The target was the Mth938 domain-containing protein, possibly a single domain of it. The site approached by the binder, a 118-residue nanobody, comprised a short stretch of strand, parts of two helices and the adjoining loops.

Target sequence: MASPKIASLSWGQMKVQGSTLTYKDCKVWPGGSRAWDWRETGTEHSPGVQPADVKEVAEKGVQTLVIGRGMSEALKVPPSTVEYLEKQGIDVRVLQTEQAVKEYNALVAQGVRVGGVFHSTC

Starting nanobody: EVQLVESGGGLVQPGRSLTLSCAASGFSVEVRFMGWYRQAPGKQRELVAAIGTRITYYADSVKGRFTISRDNAKNSIYLQMNSLRPEDTALYYCARLANLKTGEADVWGQGTQVTVSS

The two are predicted to dock like this:
Amino acid sequence: MASPKIASLSWGQMKVQGSTLTYKDCKVWPGGSRAWDWRETGTEHSPGVQPADVKEVAEKGVQTLVIGRGMSEALKVPPSTVEYLEKQGIDVRVLQTEQAVKEYNALVAQGVRVGGVFHSTC
Amino acid sequence: EVQLVESGGGLVQPGRSLTLSCAASGFSVEVRFMGWYRQAPGKQRELVAAIGTRITYYADSVKGRFTISRDNAKNSIYLQMNSLRPEDTALYYCARLANLKTGEADVWGQGTQVTVSS
């Protein structure tokens, strides 16, 4: 299944191809998307994104996982989360969320099995 | 159409060098994981070297002697093989990898023969 494009991004609002929902924080993978609910893992801006936050996307068999760390880059991505993904053989891209969406969509256009987790506020 | 075409194989003496080339079409090597595999007679195909966006992998048997590289402008990858040994004799394949950890490949070339013999 192909990775869905991110159809729009603005502060606190993301739309994903094939979904009728508007997300503040979202997970995307080949064939799907859903809300990224930080309560499931206890995630906060610091120490940041945990392995548990990216595990579901990683398990979809992605080549590359893009992390959007916020419009103001306030969401930290600790080295342990990057190392967790790299141990699974996954290329990791950590970017400010506007840049992350742009890079994610470019990879979608090139047919890469790309997934991501995106934070659309601070 | 997605295709990989290897070249540069041949017969060489031990201790010499050889460069393998792999031209890709139908996709960009820049954003993909790429690799070289080899298969000696009677043996299973093994991953020799791989290149991702940030990292490279080498099998222990070739580390320090072989170098994988990428030229995005030519949409190609290369394998520089130095200090060749008879045990490097194999059919060498270029491949596009789905995952660096597992070595799973989703596109294969036809292979190029390397024979190291005195």

Every structure and every effect on binding described here was computed, not measured. Residues are numbered sequentially along each chain, not by an antibody scheme.

In the starting model, binder CDR1 residues Val31, Arg32 and Phe33 lay across target Gln63, Asp91, Leu107 and Gln110 to Val112. In CDR2, Thr53 hydrogen-bonded to target Asp91, and Arg54 formed a salt bridge with target Glu86. From CDR3, Asn99 and Lys101 reached the target around Gln88 and Gly89. Each candidate was made from the working design, the best so far, and replaced it only if it ranked higher.

As a variant of the starting design, p.Arg32Phe was a stronger predicted binder. Binder Arg32 had hydrogen-bonded to the backbone of target Gln110 and Gly111, whereas phenylalanine kept only the contact with target Val112, a nonpolar neighbor that may suit a ring better than a charge. CDR2 also gained backbone hydrogen bonds to target Asp91, while CDR3 lost contacts with target Gln88 and Gly89. The substitution was carried forward.

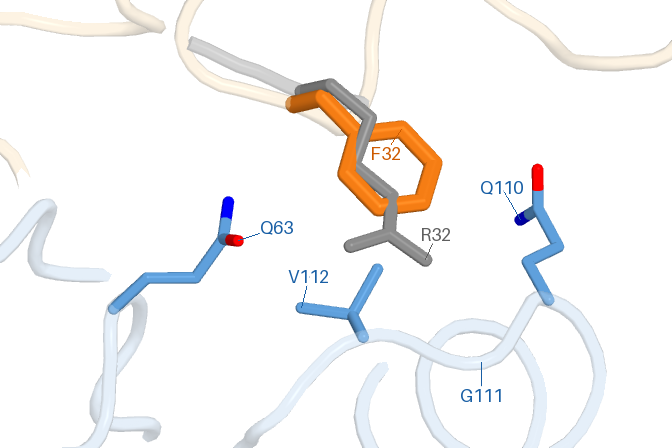
Binder p.Arg32Phe beside target Gln63, Gln110, Gly111 and Val112, with the old side chain gray, the new one orange and target residues blue. In every panel, a dashed line is a polar contact in that particular model; the text follows the consensus of the predictions, so the two can differ.

Computationally, the candidate carrying p.Thr53Tyr and p.Arg54Lys bound favorably compared with the working design. Binder Tyr53 gave up threonine's side-chain hydrogen bond to target Asp91 and lay against target Asp91 and Arg93. Binder Lys54 lacked arginine's salt bridge to target Glu86, but binder Ile55 added a backbone hydrogen bond to target Asp91. Broader contact along the strand may have outweighed the losses, though neither substitution could be credited alone. Both were kept.

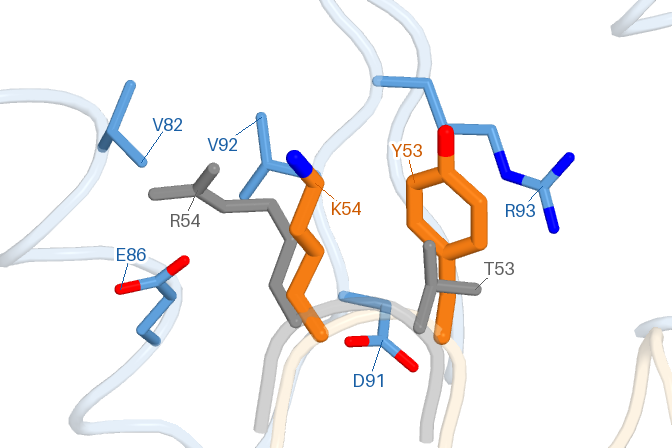
Binder p.Thr53Tyr and p.Arg54Lys with target Glu86, Asp91, Val92 and Arg93.

The binder was altered by p.Val31Ile, and its predicted grip loosened greatly. Isoleucine met the same target residues as valine (Leu107, Gln110 and Val112), so the contacts did not explain the drop. There may have been too little room for the extra carbon.

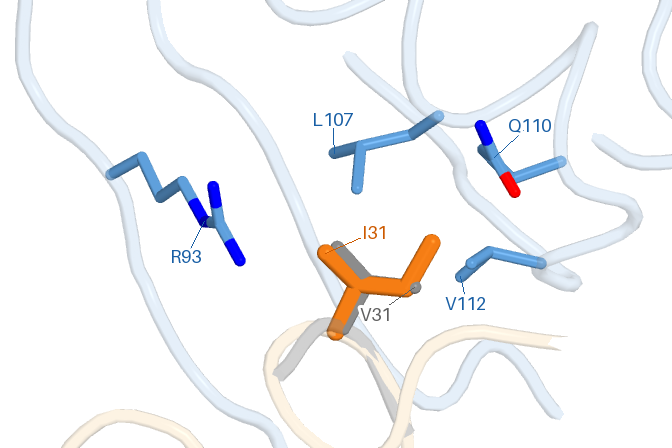
Binder p.Val31Ile with target Leu107, Gln110 and Val112.

The variant combining p.Val31Ala and p.Tyr53Ile was a weaker predicted binder than the working design. Binder Ala31 still reached target Gln110 but no longer Leu107 or Val112, while binder Ile53 retained tyrosine's contacts with target Asp91 and Arg93. Lost hydrophobic contact in CDR1 was a plausible cause, but the substitutions were not tested separately.

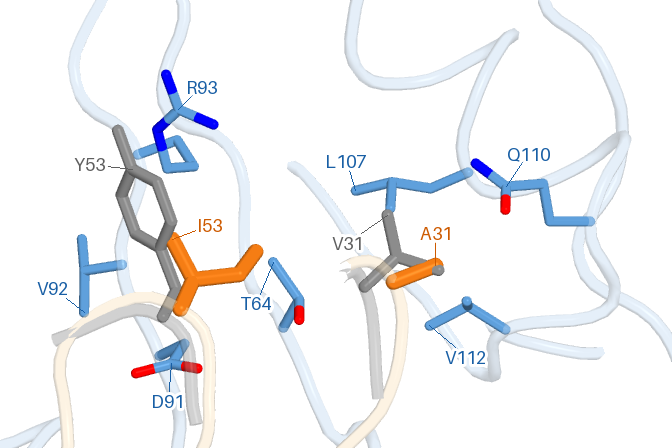
Binder p.Val31Ala and p.Tyr53Ile with target Asp91, Arg93, Leu107, Gln110 and Val112.

In the model, the binder carrying p.Leu100Ser bound very unfavorably compared with the working design. This CDR3 leucine had rested against target Gly89. Serine hydrogen-bonded to that glycine's backbone instead, and binder Lys101 lost its hydrogen bond to target Gln88. Glycine leaves its backbone open to close approach, and covering it may have been worth more than bonding to it.

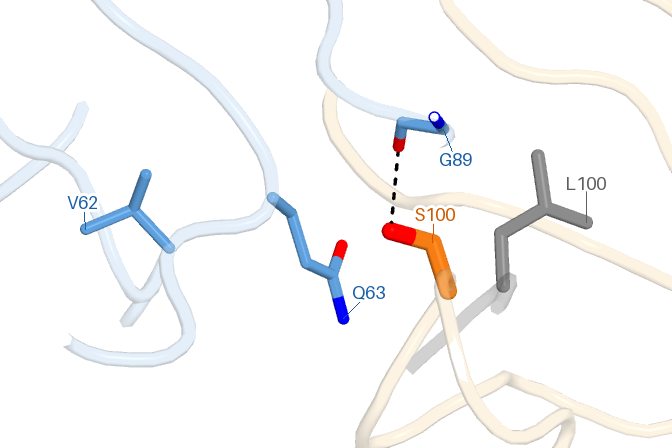
Binder p.Leu100Ser with target Val62, Gln63 and Gly89.

The next candidate introduced p.Ser28Asp, which loosened the predicted grip. In CDR1, serine had only grazed target Gln110, and aspartate made fuller contact with it. That did not account for the decline, although bringing a charge to the interface without a partner can be costly.

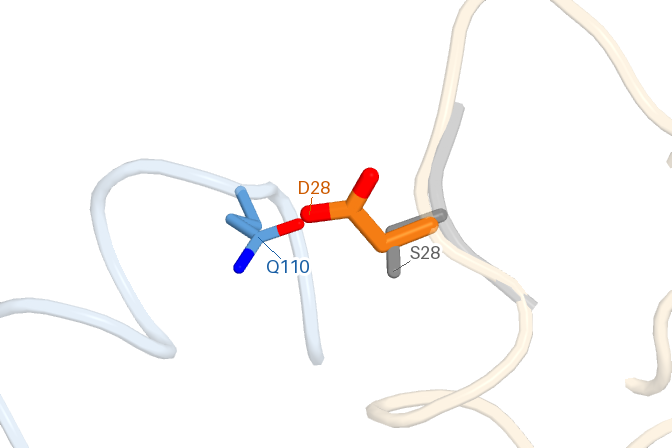
Binder p.Ser28Asp with target Gln110.

As a variant of the working design, p.Ile55Thr was expected to be a weaker binder. Binder Ile55 had spanned target Glu86, Gly89, Ile90 and Asp91, with a backbone hydrogen bond to the last. The smaller, more polar threonine scarcely reached target Asp91, and binder Lys54 also lost its backbone bond there. The isoleucine's bulk probably helped seat CDR2 against the strand.

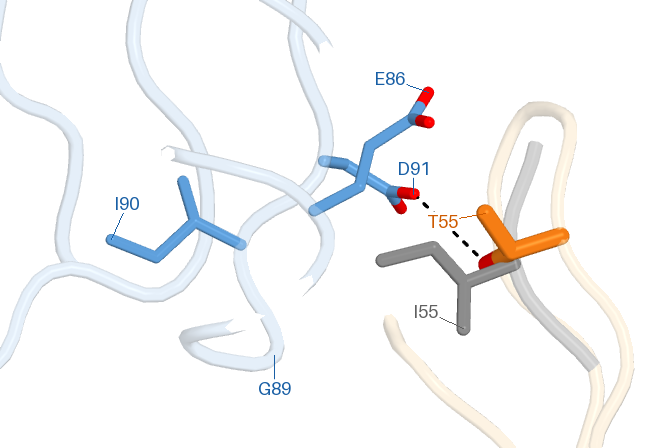
Binder p.Ile55Thr with target Glu86, Gly89, Ile90 and Asp91.

Computationally, the binder carrying p.Phe33Asn bound far less favorably than the working design. The ring had touched target Gln63 and Asp91. Asparagine stayed against target Gln63, with a backbone hydrogen bond, but fell short of Asp91. Binder Lys54 lost its backbone bond to target Asp91, and binder Ile55 lost target Gly89 and Ile90, suggesting that the ring also supported CDR2.

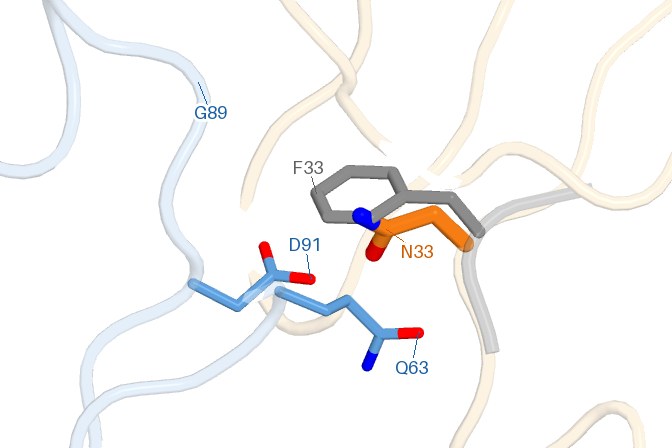
Binder p.Phe33Asn with target Gln63, Gly89 and Asp91.

CDR3 was altered by p.Lys101Asn, and the modelled grip slackened. Lysine had hydrogen-bonded to target Gln88, and asparagine bonded to that residue's backbone. Since a bond remained, the loss may have reflected lysine's longer reach or its charge.

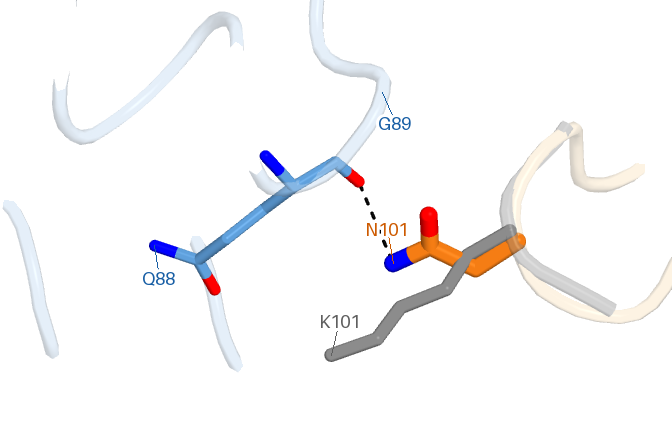
Binder p.Lys101Asn with target Gln88 and Gly89.

The p.Phe33Leu variant was a weaker predicted binder than the working design. Leucine preserved the contact with target Gln63 but not with Asp91, and binder Ile55 parted from target Ile90. Hydrophobicity alone apparently could not replace the reach of the ring.

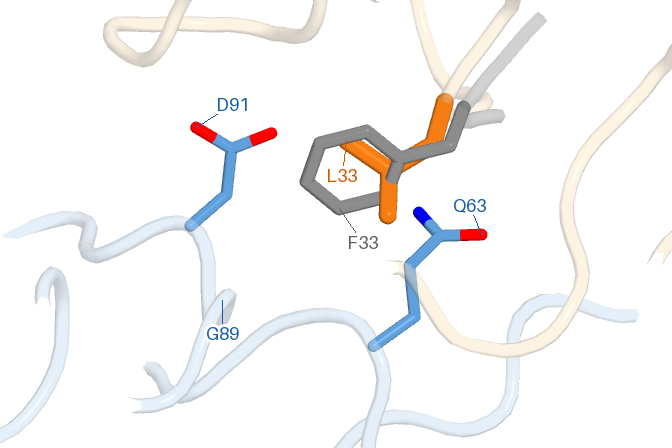
Binder p.Phe33Leu with target Gln63, Gly89 and Asp91.

In the model, the candidate carrying p.Leu100His bound much less favorably than the working design. Histidine kept leucine's contact with target Gly89, hydrogen-bonded to its backbone and also touched target Gln63. As with serine, however, binder Lys101 lost its bond to target Gln88. Added polar contact again seemed a poor exchange for leucine.

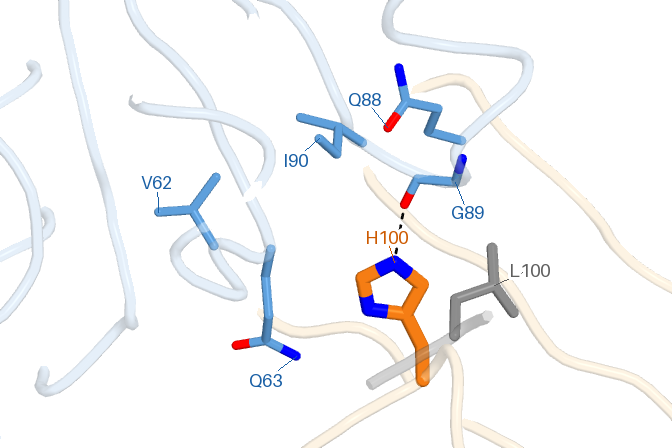
Binder p.Leu100His with target Gln63, Gln88 and Gly89.

The binder was next altered by p.Leu100Ala. Its predicted grip loosened sharply. Alanine made only glancing contact with target Gly89, and no other contact was lost. Together with serine and histidine, this pointed to a need for both bulk and nonpolar character, beyond any effect on binder Lys101.

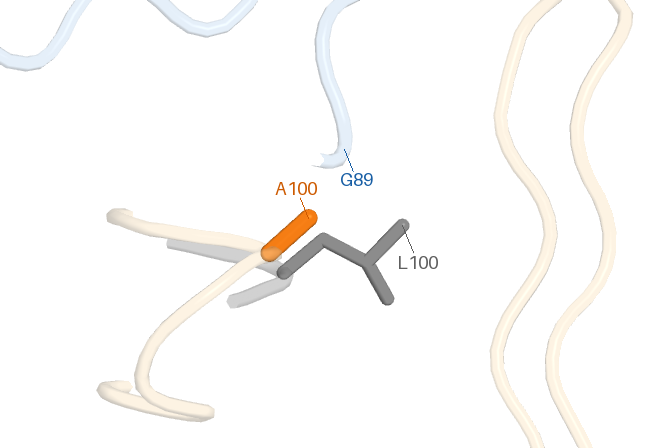
Binder p.Leu100Ala with target Gly89.

As a variant of the working design, p.Phe32Tyr was computed to be a weaker binder. Binder Phe32 by then lay against both target Gly111 and Val112. Tyrosine kept the valine contact, lost the glycine contact and hydrogen-bonded to the backbone of target Gln110. That bond may not have repaid the cost of taking a hydroxyl out of water.

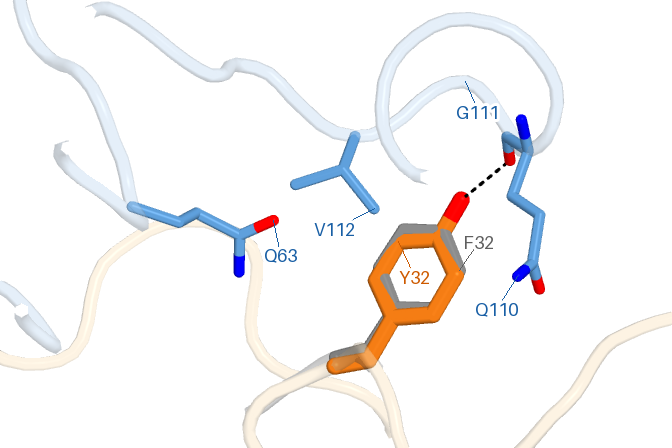
Binder p.Phe32Tyr with target Gln110, Gly111 and Val112.

Computationally, the binder carrying p.Tyr53Arg bound favorably compared with the working design. Like tyrosine, arginine lay along target Asp91 and Arg93, but it added a salt bridge to Asp91 and a hydrogen bond to the backbone of target Val92. Binder Lys54 also gained a salt bridge with target Glu86. These pairings apparently outweighed the nearby positive charge of target Arg93, the loss of CDR2's backbone bonds to target Asp91, and the lost contact between binder Ile55 and target Ile90. This candidate became the working design.

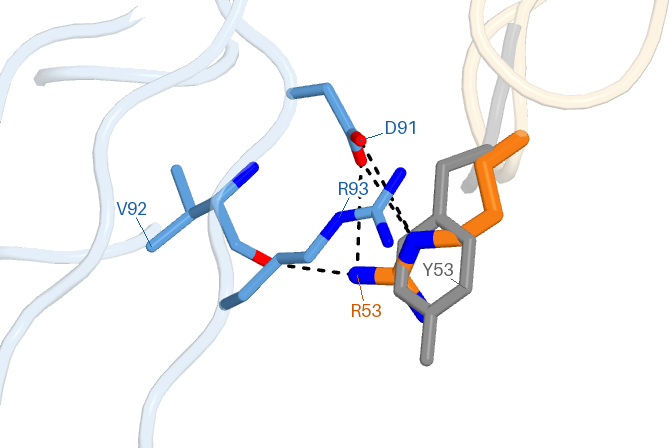
Binder p.Tyr53Arg with target Asp91, Val92 and Arg93.

That design was altered by p.Phe33Tyr, and its predicted grip loosened. Tyrosine retained the contacts with target Gln63 and Asp91 and added a hydrogen bond to the backbone of target Gly89. Binder Ile55, however, lost target Glu86 and Gly89, so the hydroxyl may have displaced it.

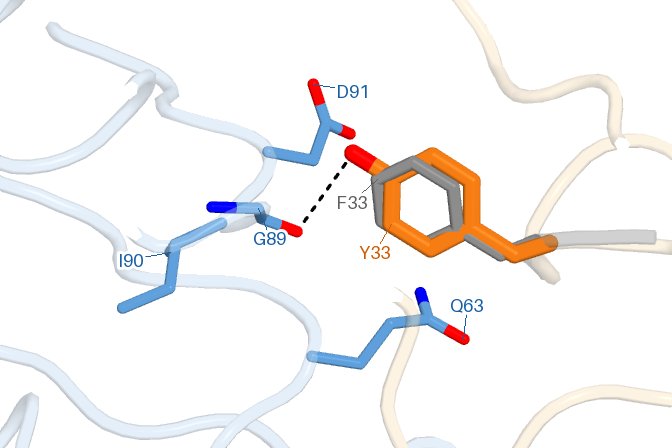
Binder p.Phe33Tyr with target Gln63, Gly89, Ile90 and Asp91.

The p.Phe32Met variant was a much weaker predicted binder than the working design. Methionine held on to target Val112 but not Gly111, and binder Ile55 and Leu100 both came away from target Gly89. A flexible chain may have positioned the binder less well than a flat, rigid ring.

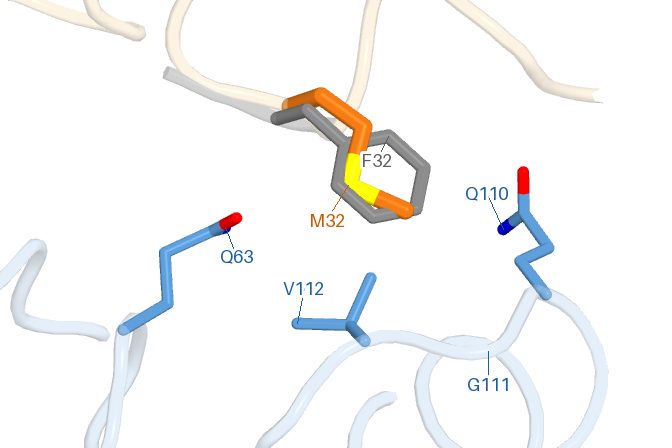
Binder p.Phe32Met with target Gln110, Gly111 and Val112.

In the model, the candidate carrying p.Val31Leu bound unfavorably compared with the working design. Although larger than valine, leucine touched only target Gln110, losing Leu107 and Val112. A new contact between binder Phe33 and target Gly89 did not compensate. Shape seemed to matter more here than added hydrophobic bulk.

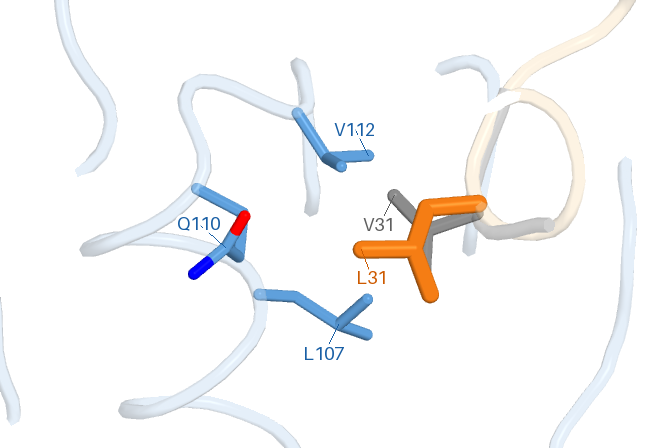
Binder p.Val31Leu with target Leu107, Gln110 and Val112.

The binder, now carrying Arg53, was again altered by p.Phe33Asn. Its predicted grip loosened. Asparagine still touched target Gln63 but lost the backbone hydrogen bond to it, along with the contact with target Asp91. Binder Asn99 gained a bond to the backbone of target Gln88, but binder Lys54 lost its salt bridge and binder Ile55 left target Glu86 and Gly89. This again suggested that CDR2 depended on the ring.

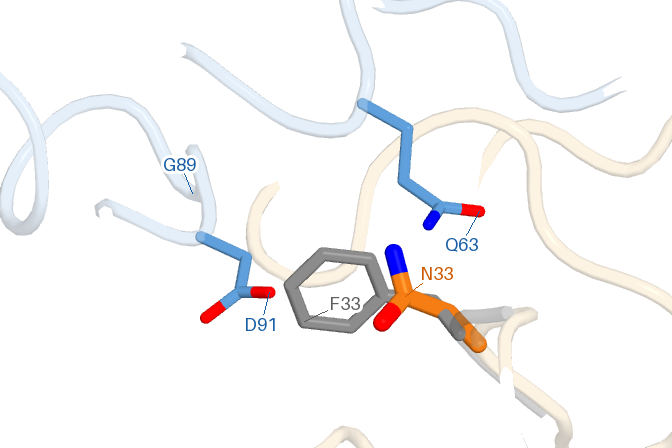
Binder p.Phe33Asn with target Gln63, Gly89 and Asp91.

The best design in the series carried p.Arg32Phe, p.Thr53Arg (by way of tyrosine) and p.Arg54Lys. It ranked far above the start, and its interface was predicted with confidence.

Final nanobody: EVQLVESGGGLVQPGRSLTLSCAASGFSVEVFFMGWYRQAPGKQRELVAAIGRKITYYADSVKGRFTISRDNAKNSIYLQMNSLRPEDTALYYCARLANLKTGEADVWGQGTQVTVSS

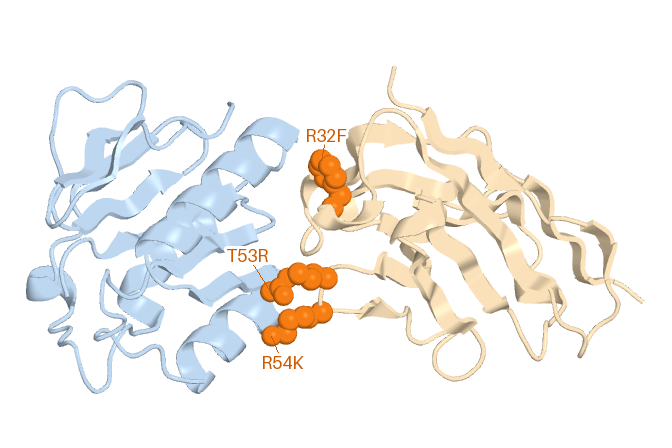
The whole final complex, with the target pale blue, the binder pale orange and side chains that differ from the start as orange spheres.

In CDR1, the predictions favored closely fitted nonpolar side chains. These were valine at binder position 31 against target Leu107, Gln110 and Val112, phenylalanine at 32 over target Gly111 and Val112, and phenylalanine at 33 between target Gln63 and Asp91. In CDR2 they favored positive charges facing the target's acids, with binder Arg53 at target Asp91 and binder Lys54 at target Glu86, although that lysine was never assessed alone. Around target Gly89 they favored the aliphatic bulk of binder Ile55 and Leu100, with binder Lys101 reaching target Gln88.

The predictions argued against resizing binder Val31, replacing either phenylalanine, and placing aspartate at binder position 28 or asparagine at 101. They also disfavored trading nonpolar fit for a hydrogen bond to the target's backbone: at binder positions 32, 33 and 100, each residue that made such a bond ranked below the phenylalanine or leucine.